Lecture notes: an antibody Fv against an HMA domain, one variant at a time

The target is an HMA domain-containing protein from Dyadobacter, and the sequence used here may be one domain of it.
Target sequence: MVEIFKTNVEKPNQARILINLIQLTFNGYAATFDLEDCDKVLRIKSADCEICAKSVIRVIRQSGFQAEILEDENQTTTLYSTKLSSLFQ
Starting antibody Fv, heavy chain then light chain: VH: EVQLVQSGAEVKKPGESLRISCKGSGYGFDLFPVEWVRQMPGKGLEWMGDIQMYFNIITYSPSFQGHVTISADKSISTAYLQWSSLKASDTAMYYCARWFITPDGEEVYWGQGTLVTVSS VL: DIVMTQTPLSLPVTPGEPASISCKSSQSLLIKGLDESALTWYLQKPGQSPQLLIYWASDRASGVPDRFSGSGSGTDFTLKISRVEAEDVGVYYCQNLYSTVYTFGQGTKLEIK

Here is the predicted structure of the unmutated complex.
Amino acid sequence: MVEIFKTNVEKPNQARILINLIQLTFNGYAATFDLEDCDKVLRIKSADCEICAKSVIRVIRQSGFQAEILEDENQTTTLYSTKLSSLFQ
Amino acid sequence: EVQLVQSGAEVKKPGESLRISCKGSGYGFDLFPVEWVRQMPGKGLEWMGDIQMYFNIITYSPSFQGHVTISADKSISTAYLQWSSLKASDTAMYYCARWFITPDGEEVYWGQGTLVTVSS
Amino acid sequence: DIVMTQTPLSLPVTPGEPASISCKSSQSLLIKGLDESALTWYLQKPGQSPQLLIYWASDRASGVPDRFSGSGSGTDFTLKISRVEAEDVGVYYCQNLYSTVYTFGQGTKLEIK
């Protein structure tokens, strides 16, 4: 299962720390960032369980950043999300 | 087993400085923010600000910006609230609080409170 | 800042009767792309620190009895107690977790009459 988020995370070190925090908080989640994307995309993948998007958003917001579910309204954003998924397989 | 233990009650005079502490124990203290909440005598809860220790991000309520300093020492799992010059209107109970987010839900742990009395 | 307005501010209740507390925010607390509002309820019993009751407007915290329920979305929220017990006495607060400034409501004092 995969969930895609728009964030305001800018720095690679912040992204790395958030990935670690998410993976420590949620057993079985794999997190990646695409900071070159204009939406600073966070991708969460889980093989075995449903992804709790609201809890992921809470963790990001409690860390001092912003996050929202990335909706499939923008074809450019959709293309980035698909491309990102391919890169982190 | 998560506990937040605050420093003891303080009796101070206007113009004095003060730093109070909130020491955490248990799982991942520095992973989630520590919040400070004021409760003036007979009044409601007021959010003062928070610190996310892991990212070194501090947010203040506009009402408290410039009046208090929030800080932390990760090495001893302790957050601080500090005044450089106390006023009588700073007389209040001060709570620290900490969110935990787990796969099973959310929890909030509160310190026992620190009573600060500022009087001439 | 988001202003949180609670009504009533004082709520005398006969034991065993229901109670209802309103909380209204000056801005929507709905998280974009999520059908969830960032609204939290606390109870502060006399002489105690606050305790979490409800998060995400309707999710009950661990150990909170099922007679407590939260509802609402966007700007209008309600905490209900289906049957008030003596141990429910205290001050109830809503809090916004939507912005970067997590403002509280004024509080609702629940008393047994």
């Amino acid at each position: 299962m995969v969930e895609i988020f728009k964030t305001n995370v800018e720095k690679p070190n912040q992204a790395r720390i958030l990935i670690n925090l998410i993976q420590l908080t949620f057993n079985g989640y794999a997190a990646t960032f695409d900071l070159e994307d204009c939406d600073k995309v966070l991708r969460i993948k889980s093989a075995d369980c449903e992804i709790c998007a609201k809890s992921v958003i809470r963790v990001i917001r409690q860390s001092g950043f912003q996050a929202e579910i990335l909706e499939d309204e923008n074809q450019t954003t959709t293309l980035y999300s698909t491309k990102l998924s391919s890169l982190f397989q | 087993e998560v506990q937040l233990v605050q420093s003891g009650a303080e009796v101070k005079k206007p113009g004095e400085s003060l730093r109070i502490s909130c020491k955490g124990s248990g799982y991942g203290f520095d992973l989630f923010p520590v919040e400070w909440v004021r409760q003036m005598p007979g009044k409601g809860l007021e959010w003062m600000g928070d610190i996310q220790m892991y990212f070194n991000i501090i947010t203040y309520s506009p009402s408290f910006q410039g009046h208090v300093t929030i800080s932390a020492d990760k090495s001893i799992s302790t957050a601080y609230l500090q005044w450089s010059s106390l006023k009588a209107s700073d007389t209040a109970m001060y709570y620290c609080a900490r969110w935990f987010i787990t796969p099973d839900g959310e929890e909030v742990y509160w310190g026992q409170g620190t009573l600060v009395t500022v009087s001439s | 800042d988001i202003v949180m307005t609670q009504t009533p501010l004082s709520l005398p209740v006969t034991p065993g009767e229901p109670a209802s507390i309103s909380c209204k925010s000056s801005q929507s607390l709905l998280i974009k792309g999520l059908d969830e509002s960032a609204l939290t309820w606390y109870l502060q019993k006399p002489g105690q620190s606050p305790q979490l009751l409800i998060y995400w407007a309707s999710d009950r915290a661990s150990g909170v009895p099922d007679r407590f329920s939260g509802s609402g979305s966007g700007t209008d929220f309600t905490l209900k107690i289906s049957r008030v017990e003596a141990e429910d006495v205290g001050v109830y607060y809503c809090q916004n977790l939507y912005s970067t400034v997590y403002t509280f409501g004024q509080g609702t004092k629940l008393e047994i009459k």

Residues are numbered sequentially along each chain, so these are not standard antibody numbers. Every structure and every verdict on binding below is computed; nothing here was measured in an assay.

The site spans two target helices with a strand and loops beside them. One helix offers the greasy residues I17 and L21. The other carries a run of positive charge and polar groups: K54, R58, R61, Q62 and S63, with I57 and V59 among them. The strand adds E68 and I69, and the loops add F26 and F65.

In the starting model, the heavy chain covers both helices. L31 of CDR-H1 rests on L21, F55 of CDR-H2 reaches I17 and F65, and E106 of CDR-H3 forms a salt bridge with R58. The light chain works along the second helix and the strand. Its E36 and D59 pair with K54, its K32 pairs with E68, and its L34 sits against K54, I57 and I69. In each trial, a variant is compared with the parent, the best design so far, and replaces it only if predicted to bind better.

Trial 1. The binder is altered by heavy E107D together with light L34I. Its predicted grip on the target is thereby tightened, and this variant becomes the parent. Heavy 107, in CDR-H3, has no steady target contact before or after, and both residues are acidic. Light 34, in CDR-L1, touches K54, I57 and I69 on the target as either leucine or isoleucine. Elsewhere, heavy W99 gains R58, while light K32 loses its salt bridge with E68. The contacts do not clearly explain the gain, and since the two substitutions came together, neither can be credited.

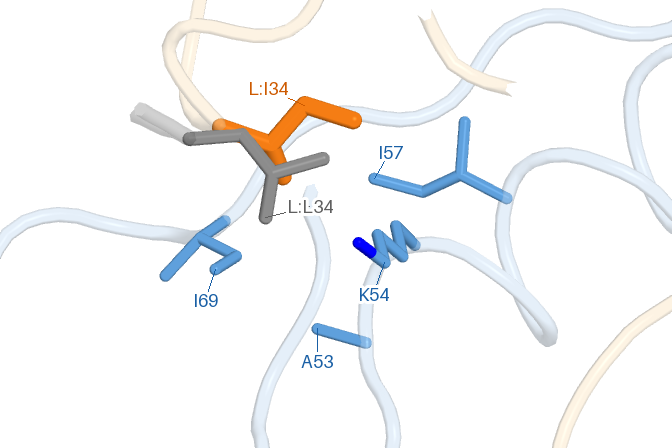
Light L34I with target residues A53, K54, I57 and I69; the old side chain is gray, the new one orange and the target blue. Dashes in these pictures mark polar contacts in a single prediction; the text counts only contacts that most of the models share.

Trial 2. There is reason to expect that heavy P103R makes binding to the target stronger, so the prediction carries it forward as the parent. Position 103 lies in CDR-H3, near the target's loops. The proline rests on F26. The arginine side chain instead hydrogen-bonds to the backbone of N27 and packs against Y29 and C49, and heavy E106 gains a hydrogen bond to S55. A likely reason is that arginine is long and polar, able to reach and bond where a short, nonpolar proline cannot.

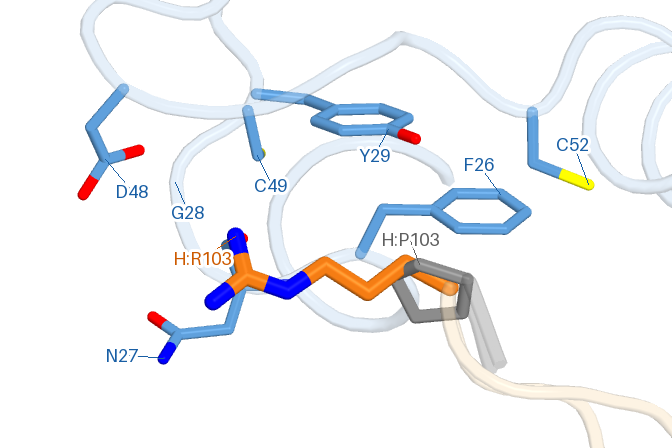
Heavy P103R with the target residues around it, including F26, N27, Y29 and C49.

Trial 3. Here heavy L31F is examined. Predicted binding to the target is diminished by it, and the parent stays. Position 31 is in CDR-H1, over the greasy side of the first helix. Leucine touches L21 and L24, and phenylalanine touches the same two residues. The changes appear elsewhere: heavy W99 shifts from R58 to Q62, and E106 loses its hydrogen bond to S55. Perhaps the bulkier ring fits less well and disturbs its neighbors, though the contacts at 31 itself do not show this.

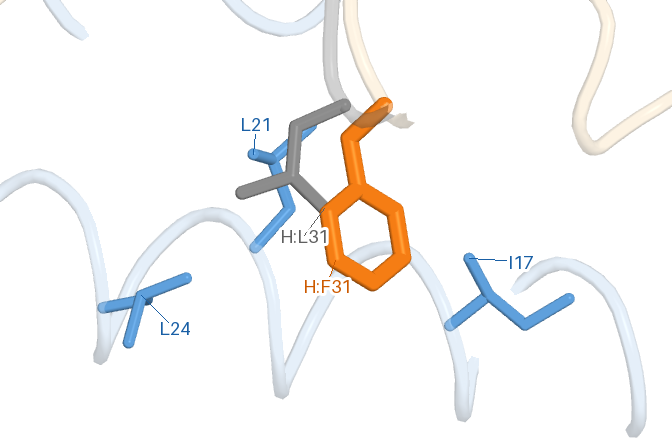
Heavy L31F, with the old binder laid onto the new pose, beside target residues I17, L21 and L24.

Trial 4. In our computational screen, heavy P33K was predicted to strengthen binding, and it is carried forward as the parent. Position 33, also in CDR-H1, lies against Q62 on the second helix. Proline only packs there; lysine keeps that contact and adds a hydrogen bond between its backbone and that of Q62. Nearby, heavy Y27 gains L24 and L31 gains I17, while L31 gives up L24. Proline's ring limits backbone hydrogen bonding, so removing it may account for part of the gain. No acidic partner is seen for the lysine's charge.

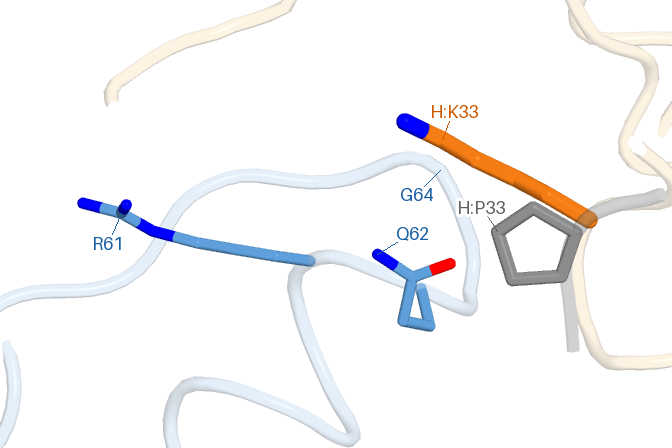
Heavy P33K, with the old binder laid onto the new pose, beside target residues R61, Q62 and G64.

Trial 5. The binder is altered by light I34L, which restores the starting residue in CDR-L1. Its predicted grip on the target is thereby kept as it was, and the parent stays. Isoleucine and leucine both touch K54, I57 and I69. They are equally greasy and the same size, which probably explains why the exchange matters so little. This hints that L34I was not the main source of the gain in trial 1, but the background has changed since then, so the question stays open.

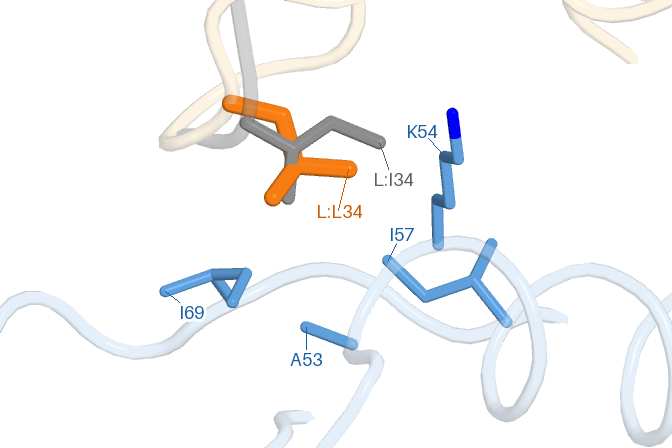
Light I34L with target residues A53, K54, I57 and I69.

Trial 6. There is reason to expect that heavy M53I with heavy I101V makes binding to the target neither stronger nor weaker, and the predicted tie leaves the parent in place. Position 53, in CDR-H2, has no steady target contact with either residue. Position 101, in CDR-H3, does: isoleucine touches R58, V59 and Q62, and the shorter valine keeps only V59. The lost contacts seem to cost little, although with two substitutions one effect could mask another.

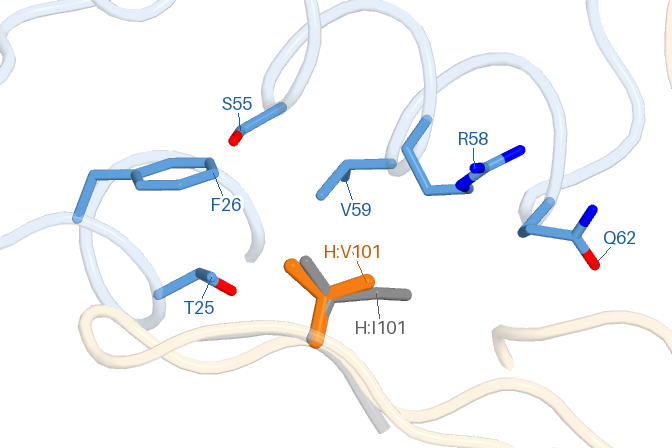
Heavy I101V with nearby target residues, including R58, V59 and Q62.

Trial 7. Here light Y102L is examined. Predicted binding to the target is unaffected by it, and the parent is retained. In CDR-L3, the tyrosine hydrogen-bonds to Q62. Leucine has no polar group in its side chain, and its variant shows no steady target contact at this position. That bond therefore appears to contribute little to the predicted binding.

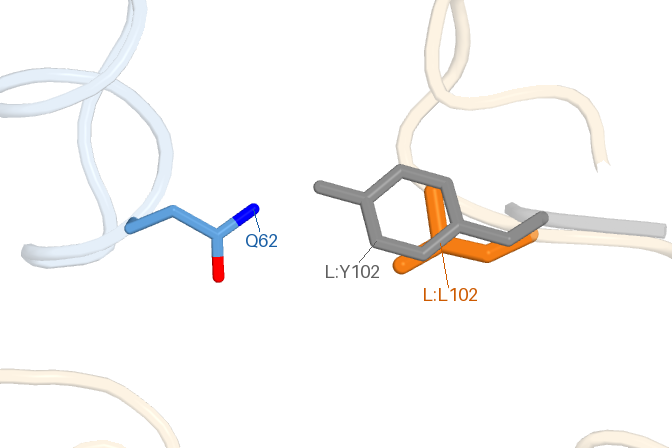
Light Y102L with target residue Q62.

Trial 8. In our computational screen, heavy Y54F with heavy D104N was predicted to leave binding unchanged, so the parent stays. Position 54, in CDR-H2, lies on I17 of the first helix, and both tyrosine and phenylalanine make that contact. Position 104, in CDR-H3, has no steady target contact before or after. Against a greasy isoleucine, the aromatic ring probably matters more than the tyrosine's hydroxyl.

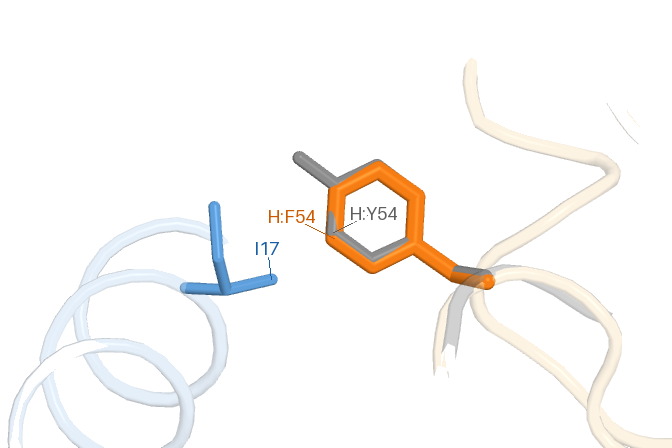
Heavy Y54F with target residue I17.

Trial 9. The binder is altered by light A38D. Its predicted grip on the target is thereby kept as it was, and the parent is not replaced. Position 38, in CDR-L1, has no steady contact as alanine. Aspartate forms a new salt bridge with R58, as its negative charge allows, while heavy I101 loses its contact with Q62. R58 already has an acidic partner in heavy E106, so a second may add little.

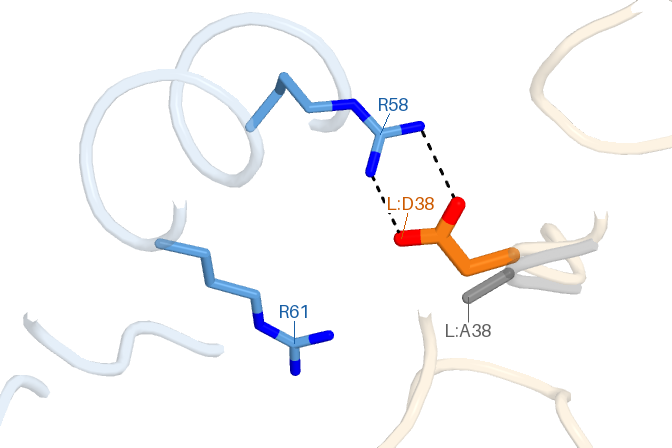
Light A38D with target residues R58 and R61.

Trial 10. There is reason to expect that light T100V with light Y102M makes binding to the target neither stronger nor weaker, and by this prediction the parent holds. Both positions are in CDR-L3. Residue 100 only grazes Q66, whether threonine or valine. At 102, the tyrosine's hydrogen bond to Q62 gives way to a glancing touch from methionine. This agrees with trial 7, where losing the same bond also left the prediction level.

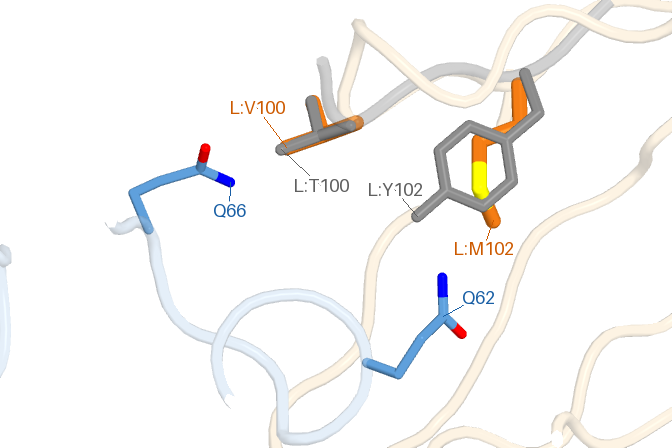
Light Y102M and light T100V with target residues Q62 and Q66.

Trial 11. Here heavy I101V is examined on its own. Predicted binding to the target is unaffected by it, and the parent stays. As in trial 6, valine keeps V59 but loses R58 and Q62. In this model, heavy R103 also loses its hydrogen bond to the backbone of N27. The contacts alone would suggest a weaker variant, and they do not explain the tie. What the trial does show is that the shorter greasy side chain is tolerated without any help from M53I.

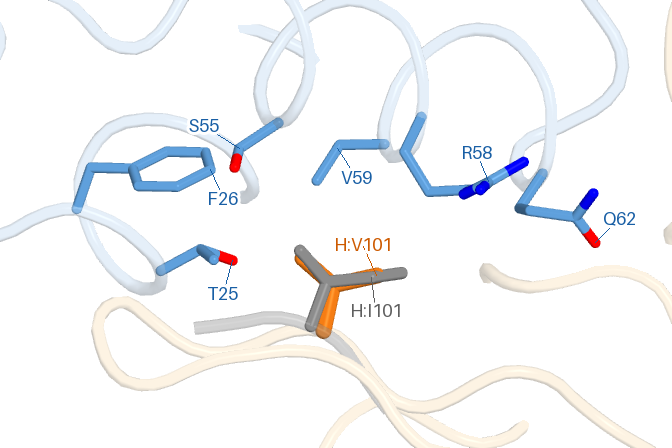
Heavy I101V, as a single substitution, with nearby target residues including R58, V59 and Q62.

Trial 12. In our computational screen, light I31L was predicted to leave binding unchanged, and the parent is kept. Position 31 of the light chain is in CDR-L1, at the edge of the second helix. Isoleucine only brushes R61, while leucine packs against it more firmly. In exchange, light I34 loses its contact with I57. The two residues are alike in size and polarity, so a small effect is unsurprising.

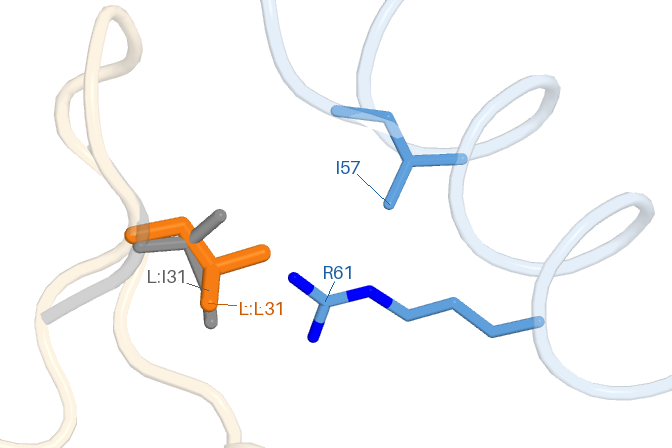
Light I31L with target residues I57 and R61.

Trial 13. The binder is altered by heavy Y27F with light L97N. Its predicted grip on the target is thereby kept as it was, and the parent remains. In CDR-H1, Y27 packs on L24 and hydrogen-bonds to T25 and to the backbones of L21 and T25. Phenylalanine lacks the hydroxyl and shows no steady contact. In CDR-L3, residue 97 makes only slight contact with either side chain. Such a loss at 27 might be expected to hurt, and the contacts do not explain why it does not.

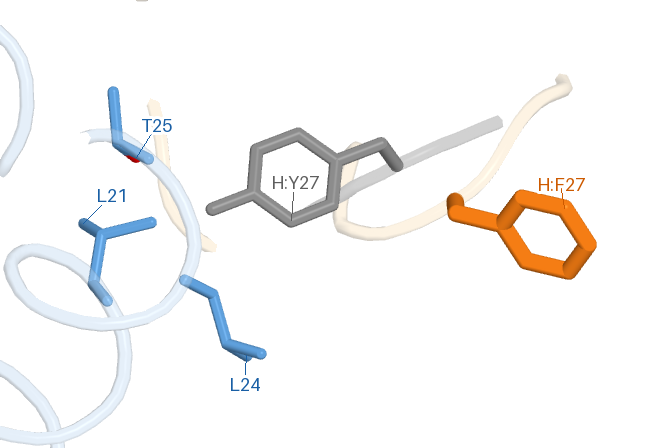
Heavy Y27F with target residues L21, L24 and T25.

Trial 14. There is reason to expect that heavy D104N makes binding to the target neither stronger nor weaker, so the prediction leaves the parent as it is. This CDR-H3 residue has no steady target contact as aspartate or as asparagine. The substitution removes a negative charge, but with no target partner for that charge, little change is plausible.

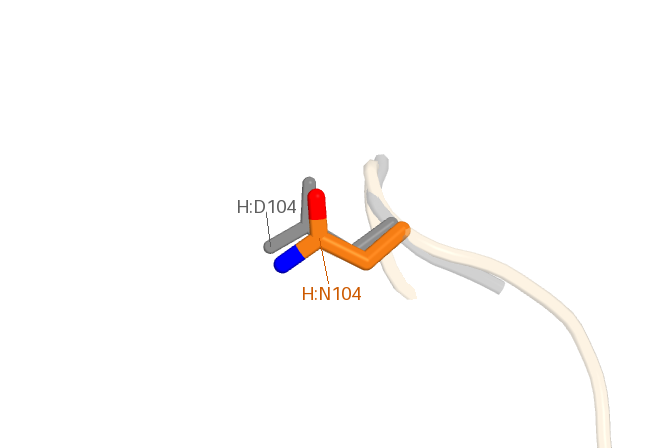
Heavy D104N, with no target residue close enough to be drawn.

Trial 15. Here heavy F55V is examined. Predicted binding to the target is diminished by it, and the parent stays. In CDR-H2, F55 packs on Q14 and I17 of the first helix and on F65 in a loop. Valine only grazes I17. Heavy L31 also loses I17, and heavy Q52 loses its hydrogen bond to the backbone of S63. Valine is probably too small to fill the space the aromatic ring occupied.

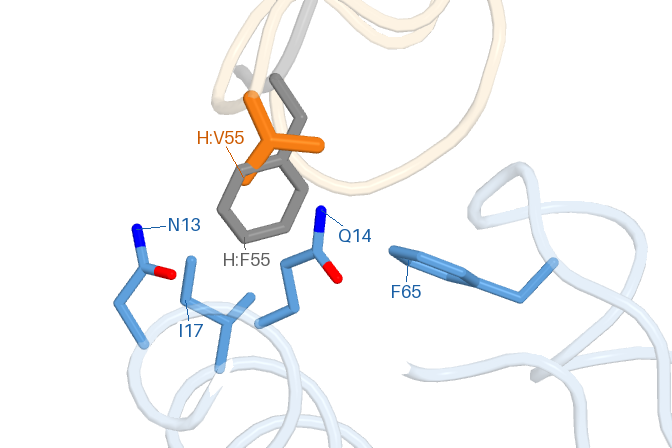
Heavy F55V with target residues N13, Q14, I17 and F65.

The best design overall is therefore the parent set in trial 4. It carries heavy P33K, P103R and E107D and light L34I, and is predicted to bind far better than the starting antibody.
Final design, heavy chain then light chain: VH: EVQLVQSGAEVKKPGESLRISCKGSGYGFDLFKVEWVRQMPGKGLEWMGDIQMYFNIITYSPSFQGHVTISADKSISTAYLQWSSLKASDTAMYYCARWFITRDGEDVYWGQGTLVTVSS VL: DIVMTQTPLSLPVTPGEPASISCKSSQSLLIKGIDESALTWYLQKPGQSPQLLIYWASDRASGVPDRFSGSGSGTDFTLKISRVEAEDVGVYYCQNLYSTVYTFGQGTKLEIK

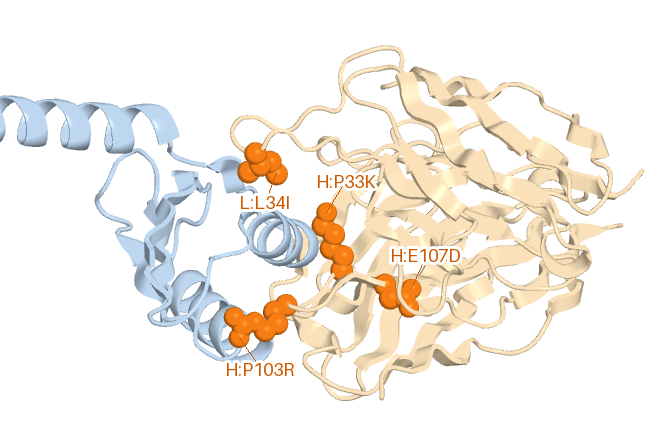
The whole final complex, with the target pale blue, the binder pale orange and the side chains that differ from the start shown as orange spheres.

What does this target want from a binder? Over the first helix and the F65 loop, the predictions favor greasy side chains of the right size: leucine rather than phenylalanine at heavy 31, and a full aromatic ring rather than valine at heavy 55. At heavy 103, beside the F26 and N27 loop, they favor a long, polar arginine over proline. At heavy 33, against Q62, they favor lysine over proline, perhaps because of the added backbone bond.

The charged part of the site calls for opposite charges. In the final model, heavy E106 faces R58, light E36 and D59 face K54, and light K32 faces E68. None of these four was varied, so keeping them is sensible chemistry rather than a tested lesson. Adding another acid near R58, as light A38D does, brings no predicted gain.

Other positions look forgiving. Light 34 and light 31 accept isoleucine or leucine, heavy 101 accepts valine, heavy 104 accepts asparagine, and light 102 can lose its hydrogen bond to Q62. Heavy 27 and 54 accept phenylalanine too, though each was tried only alongside a second substitution, so that advice is less certain. The same caution covers heavy E107D, which was never tested alone.

The main things to avoid, by these predictions, are extra bulk at heavy 31 and lost bulk at heavy 55. It is also unwise to judge a variant by its contacts alone, since several lost contacts with no predicted penalty.